Scientist: The target is the ribonuclease P protein component from Deferribacter: MKFTFKKYERIRKKKEFEHVFSSGRWLNSKYVDICYAFGQSRKAGFIVSKKISKKAVIRNKVKRKLREIYRLNKHSLPDNLQLIIVAKKGVDKLKYSDLENEIKTLFNYISDKID

The starting nanobody, numbered sequentially along its chain, is: QVQLVESGGGLVQSGDSLRLSCTASGRSVRFYDMGWYRQAPGKRRELVADISSNGNILYADSVKGRFTISRDNTKDTVYLQMNSLKPEDTAVYYCNASNHSALKNYWGKGTQVTVSS

Predicted starting complex, target first:
Amino acid sequence: MKFTFKKYERIRKKKEFEHVFSSGRWLNSKYVDICYAFGQSRKAGFIVSKKISKKAVIRNKVKRKLREIYRLNKHSLPDNLQLIIVAKKGVDKLKYSDLENEIKTLFNYISDKID
Amino acid sequence: QVQLVESGGGLVQSGDSLRLSCTASGRSVRFYDMGWYRQAPGKRRELVADISSNGNILYADSVKGRFTISRDNTKDTVYLQMNSLKPEDTAVYYCNASNHSALKNYWGKGTQVTVSS
């Protein structure tokens, strides 16, 4: 079981994000929202807007935390799930463990549908 | 709190059509997403079709163009019209009602669909 996050697993292009948004379902939570859709392969994308922080260093740190949480927990999700995690206000001040617990709760809800 | 009862399953031949119904009771599901999932022996349950509370519809790629989901909120009922059935469609079909705010899934007991070749 690999916990890598390779280029082909990343949602990067505007059109790919738009496809998930238009065909997916939203889960709203305190520090993140998740949009998920079922497709051909496992893919993930992460959005941290300037509303979170004007400082790119902080936004990149948040994005790195989200990618790490996904990378370590992705196997709890179906292997054909495509999802986008959108950061919300306050996430930059949140402990990693609290952010991870919030995301895992959302992953468990999604996984219940497939298991 | 929410009970879901599927009906309409059965044994059919390849190429046949079948219509599934799922009726909710205990609580109105007007604001829930409703869907059909299926599970063949030894496999994970997979999405077939989902219709949101506002009418937005999703299909698994394997059923697009063959299956149609619809809902009637006045009857708290969701339907799955299954056309051009294949042996690969053989599974137990489960009705799902989802409350995304409460993070709750409700499931029916399932109805068997068997497609012979």

Colleague: Every structure and binding change here is computed rather than measured.

Scientist: Where does the binder's Leu58Met mutant land relative to the starting template?

Colleague: Above it in predicted binding, so it becomes the template. In CDR2, Leu58 rests against target Ser23 and Arg25, while methionine meets target Arg25, Ala37 and Phe38. Its flexible chain may fit these strands better, although binder Asn96 loses a hydrogen bond to target Lys113.

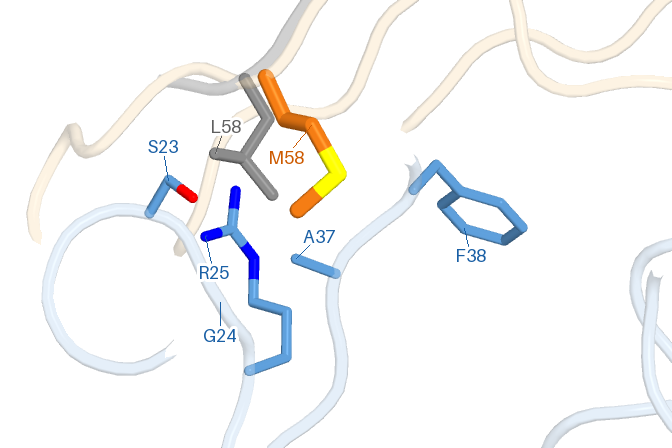
Leu58Met near target Arg25, Ala37 and Phe38, with the old side chain gray, the new one orange and target residues blue. Only one of the repeated predictions is pictured each time, with dashes for its possible hydrogen bonds; the text goes by what most predictions agree on, which may be fewer bonds.

Scientist: Does Asp33Glu+Asn96Phe+Leu103Arg do anything to binding at all?

Colleague: Yes, it is predicted to weaken it greatly. Glu33 keeps the salt bridge to target Arg25 and adds one to Lys113, which Phe96 only grazes. Arg103 still lies against target Leu106 and Tyr109. However, binder Asn105 and Trp107 lose hydrogen bonds to target Lys113 and Asp112, respectively. No single edit can be blamed.

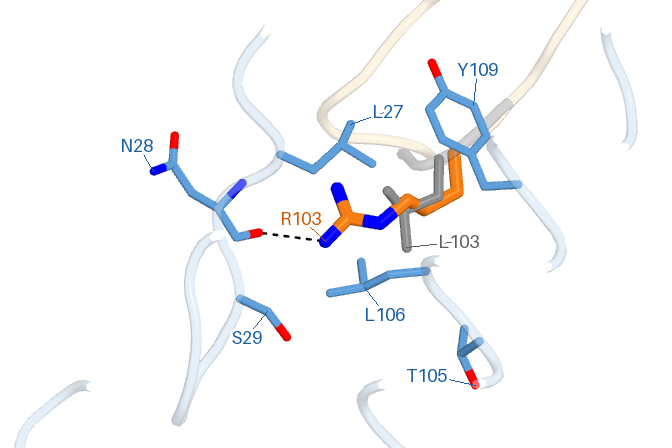
Leu103Arg near target Asn28, Leu106 and Tyr109.

Scientist: I'm tempted to drop Asn56Leu. Would that mean missing a better binder?

Colleague: No, predicted binding declines sharply. Asn56 in CDR2 hydrogen-bonds to target Arg25 through both backbone and side chain. The mutant cannot be placed reliably, perhaps because leucine lacks that polar amide.

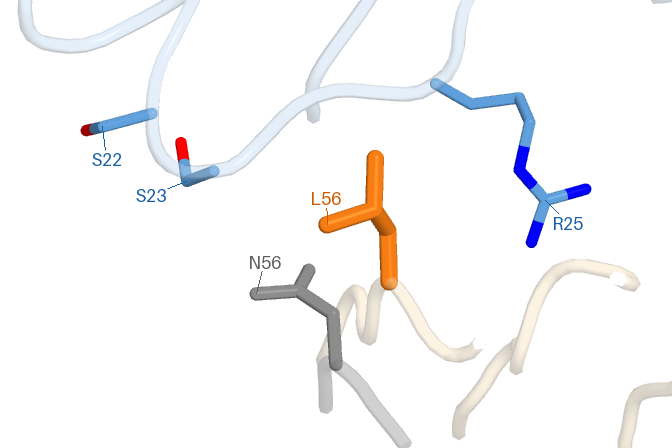
Asn56Leu near target Ser22, Ser23 and Arg25.

Scientist: Where does Ser98Glu land relative to the template?

Colleague: Far below it in the predictions. Ser98 in CDR3 hydrogen-bonds to target Lys113. Glutamate could in principle pair with lysine, but no dependable complex emerges, so it may be too long for this spot.

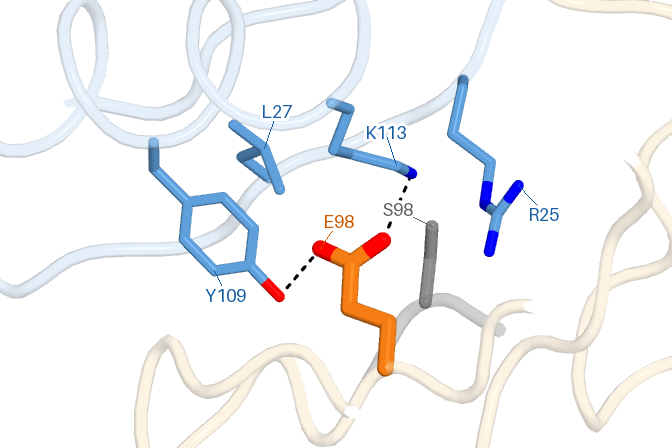
Ser98Glu near target Tyr109 and Lys113.

Scientist: Does Asn56Tyr change binding?

Colleague: Yes, modelled binding is much weaker. The binder's backbone still bonds to target Arg25, but the side-chain hydrogen bond goes, as does the one from binder His100 to target Tyr109. Together with leucine, this suggests the site needs a compact polar group.

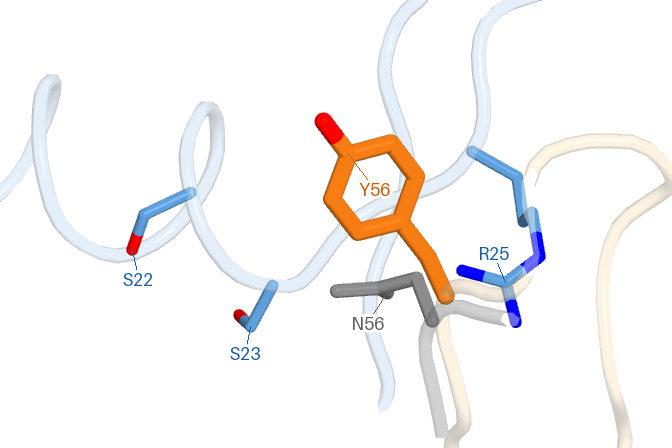
Asn56Tyr near target Ser22, Ser23 and Arg25.

Scientist: Would I miss a better binder by skipping Leu103Ala?

Colleague: No, expected binding falls steeply. Leu103 in CDR3 covers Leu106 and Tyr109 on a target helix, whereas alanine, probably too short, holds no lasting contact. New contacts appear elsewhere, but binder Arg45 loses its hydrogen bonds to that helix's backbone.

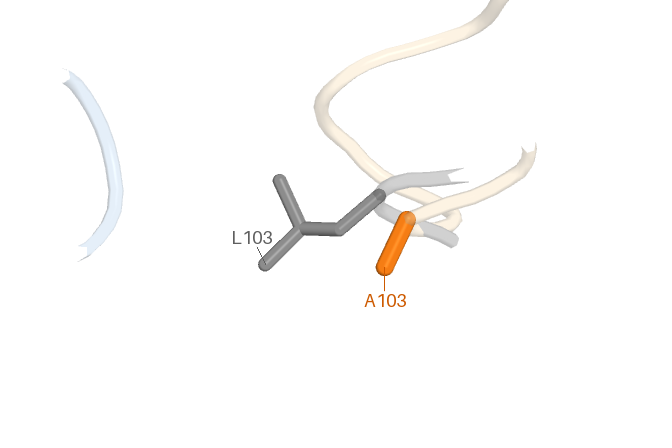
Leu103Ala, with the old binder laid onto the new pose.

Scientist: How does Asn96Thr+Leu103Val+Asn105Thr compare with the template?

Colleague: It is predicted to fall far below it. In the template, Leu103 lies on the target helix and Asn105 hydrogen-bonds to target Asp112, Lys113 and the Tyr109 backbone. Short, branched replacements might not reach, but the mutant's placement is uncertain and the edits cannot be separated.

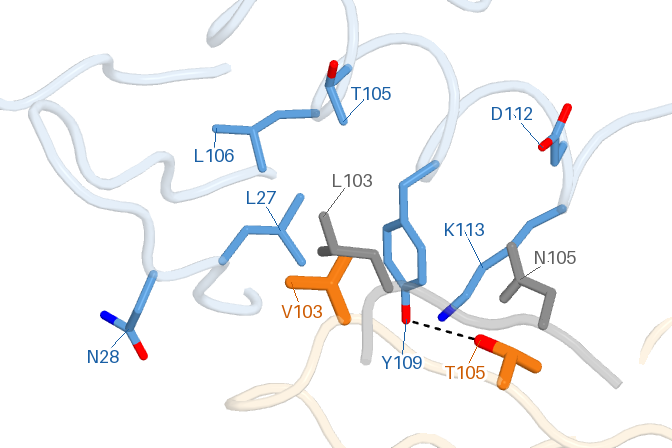
Asn105Thr and Leu103Val near target Leu106, Tyr109, Asp112 and Lys113.

Scientist: Does Asn56Trp+Asn96Ala+His100Trp affect binding?

Colleague: Yes, computed binding is far weaker, with no trustworthy arrangement of the pair. Bulky rings replace Asn56, which bonds to target Arg25, and His100, which touches target Leu27 and bonds to Tyr109. Losing Asn56 could be enough, judging by its single mutants, but the other edits may contribute.

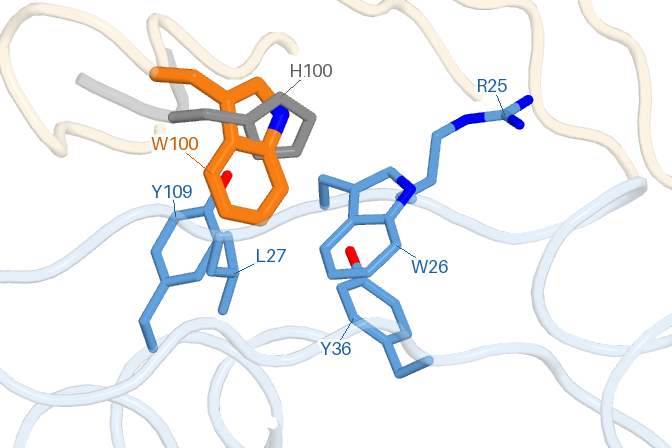
His100Trp laid onto the earlier design's pose, near target Leu27, Tyr36 and Tyr109.

Scientist: Would leaving Asp50Lys off the panel cost me a better binder?

Colleague: No, predicted binding drops heavily. Asp50 in CDR2 forms a salt bridge with target Arg25. The mutant has no reliable pose, plausibly because lysine puts one positive charge against another.

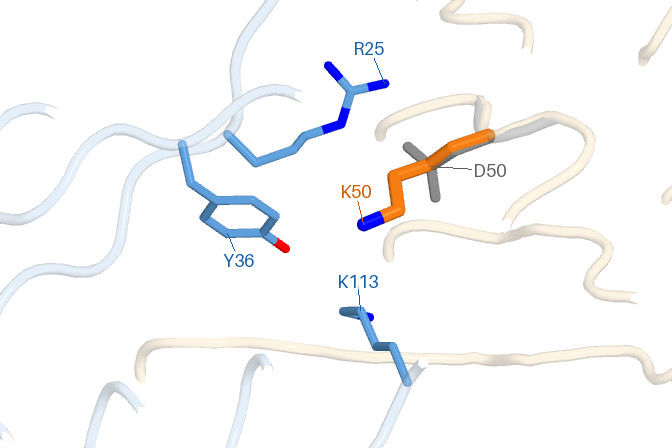
Asp50Lys laid onto the earlier design's pose, near target Arg25, Tyr36 and Lys113.

Scientist: Where does Ser52Thr land?

Colleague: Far below the template, by prediction. Serine only brushes target Arg25, while threonine presses against it, and binder Asp33 loses its salt bridge to that arginine. Branching so near the backbone may disturb the arrangement around it.

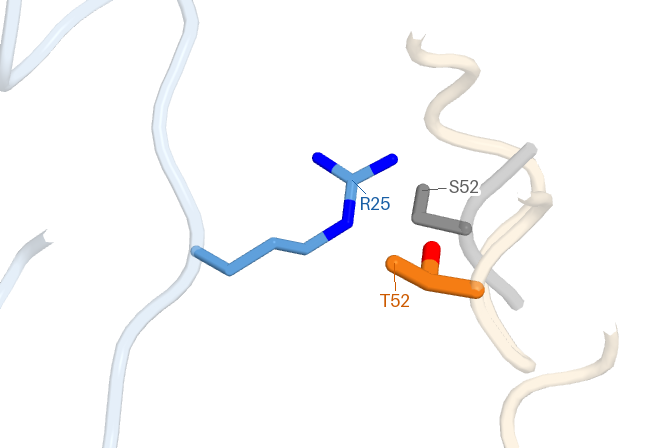
Ser52Thr beside target Arg25.

Scientist: Does Asn96Glu do anything to binding?

Colleague: Yes, it is expected to weaken it. Asn96 hardly reaches target Lys113, and glutamate gains a salt bridge there. Binder Arg45 also trades its packing against target Ile114 for a backbone hydrogen bond to target Asp115. These contacts don't clearly explain the decline.

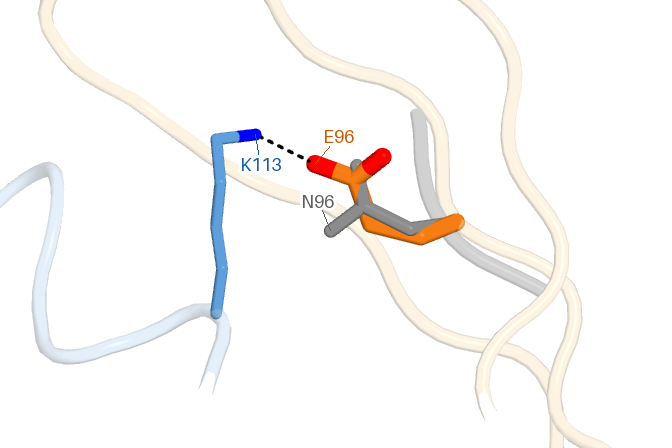
Asn96Glu beside target Lys113.

Scientist: I'm tempted to drop Asn99Asp. Would I miss a better binder?

Colleague: Yes, keep it; it is predicted to bind better and joins Met58 in the template. Either residue at this CDR3 position only skims target Tyr109, though binder Ser52 now settles against target Arg25. Negative charge may suit this basic target, but no direct contact explains the gain.

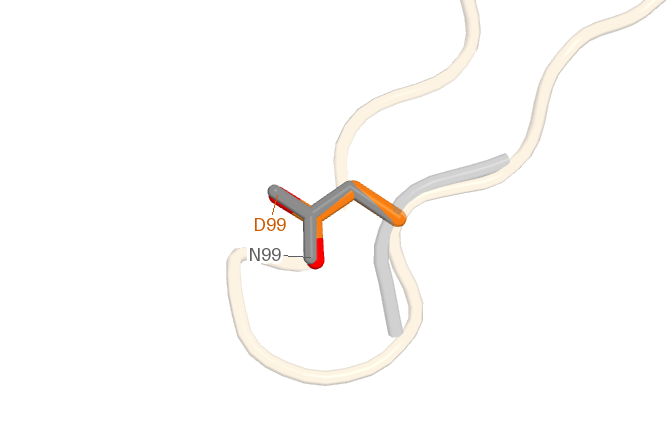
Close-up of the binder's Asn99Asp edit.

Scientist: Where does Arg30Ser stand against that template?

Colleague: On par in predicted binding, so the template stays. Neither side chain at this CDR1 position steadily touches the target. Binder Met58 loses contact with target Gly24, at no apparent cost.

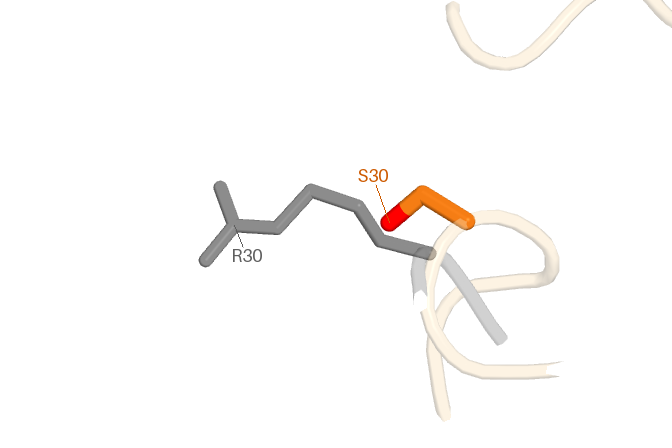
Close-up of the binder's Arg30Ser edit.

Scientist: Does Ser52Asn+Ile57Leu+His100Asn make any difference?

Colleague: Yes, it strengthens modelled binding, and all three edits enter the template. Asn52 stays against target Arg25, which Leu57, like isoleucine, scarcely meets. Asn100 keeps histidine's contact with target Leu27 and hydrogen bond to Tyr109, but no longer packs against that tyrosine. The contacts don't reveal why this helps, or which edit is responsible.

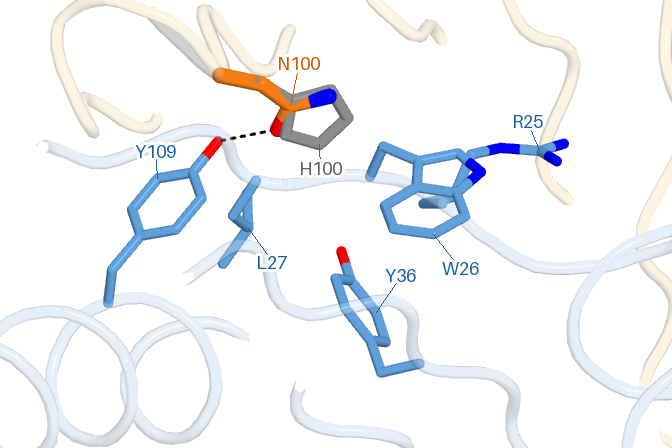
His100Asn near target Leu27, Tyr36 and Tyr109.

Scientist: If I set Asn96Lys aside, do I miss a better binder?

Colleague: No, computed binding is much worse. The faint contact with target Lys113 disappears, and binder Tyr37, Arg45 and Ser98 lose interactions with that residue too. Repulsion between the lysines is a plausible cause.

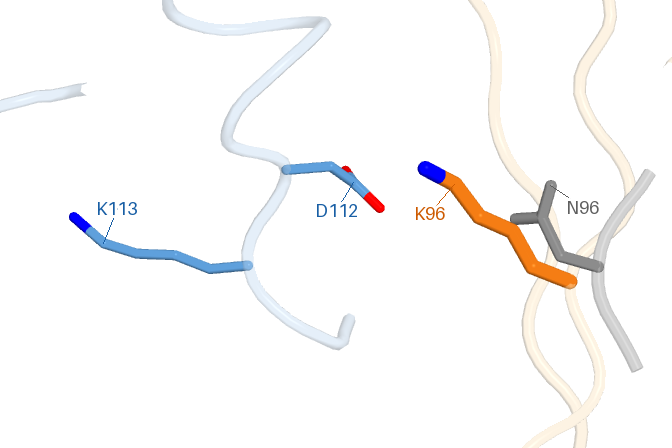
Asn96Lys near target Asp112 and Lys113.

Scientist: Where does Asn100Glu land relative to the template?

Colleague: Far below it in predicted binding. Glutamate lies against target Leu27 and Tyr109, but hydrogen-bonds to target Tyr36 instead of Tyr109. The bond that histidine and asparagine both make may matter, or a charge may be costly beside these largely nonpolar side chains.

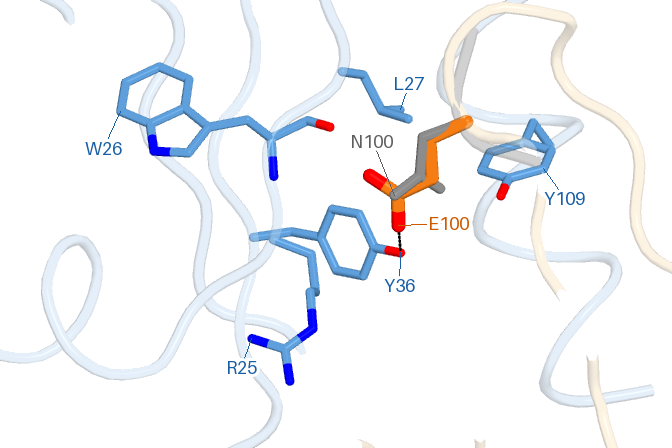
Asn100Glu near target Leu27, Tyr36 and Tyr109.

Scientist: Which design is best overall?

Colleague: Leu58Met+Asn99Asp+Ser52Asn+Ile57Leu+His100Asn, which has a confidently modelled interface and is predicted to bind far better than the start: QVQLVESGGGLVQSGDSLRLSCTASGRSVRFYDMGWYRQAPGKRRELVADINSNGNLMYADSVKGRFTISRDNTKDTVYLQMNSLKPEDTAVYYCNASDNSALKNYWGKGTQVTVSS

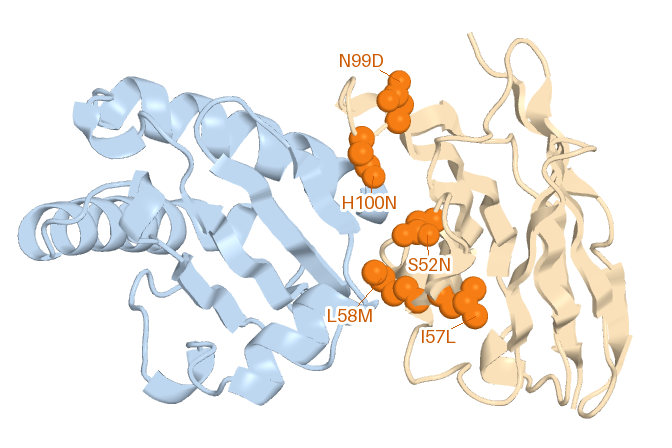
The final complex, with the target pale blue, the binder pale orange and side chains that differ from the start as orange spheres.

Scientist: So what does this target want from a binder?

Colleague: The predictions favor surrounding target Arg25 with short acidic and polar side chains: binder Asp33, Asp50 and Asn56, with serine or asparagine at 52. Flexible Met58 suits the neighboring target strands.

Along the target helix, they favor binder Leu103 against Leu106 and Tyr109, a neutral hydrogen-bonding residue at 100 for Tyr109, and small polar Ser98 and Asn105 for Lys113. Aspartate is preferred at binder position 99. The binder's framework also contributes Tyr37, Arg45 and Trp107 at the helix and Leu47 at target Phe38, though no edit tests them.

The predictions argue against lysine at binder positions 50 or 96, glutamate at 96, 98 or 100, threonine at 52, hydrophobic or aromatic replacements at 56, and shortening Leu103. Even a new salt bridge need not improve predicted binding, so judge each edit by what happens across the whole interface.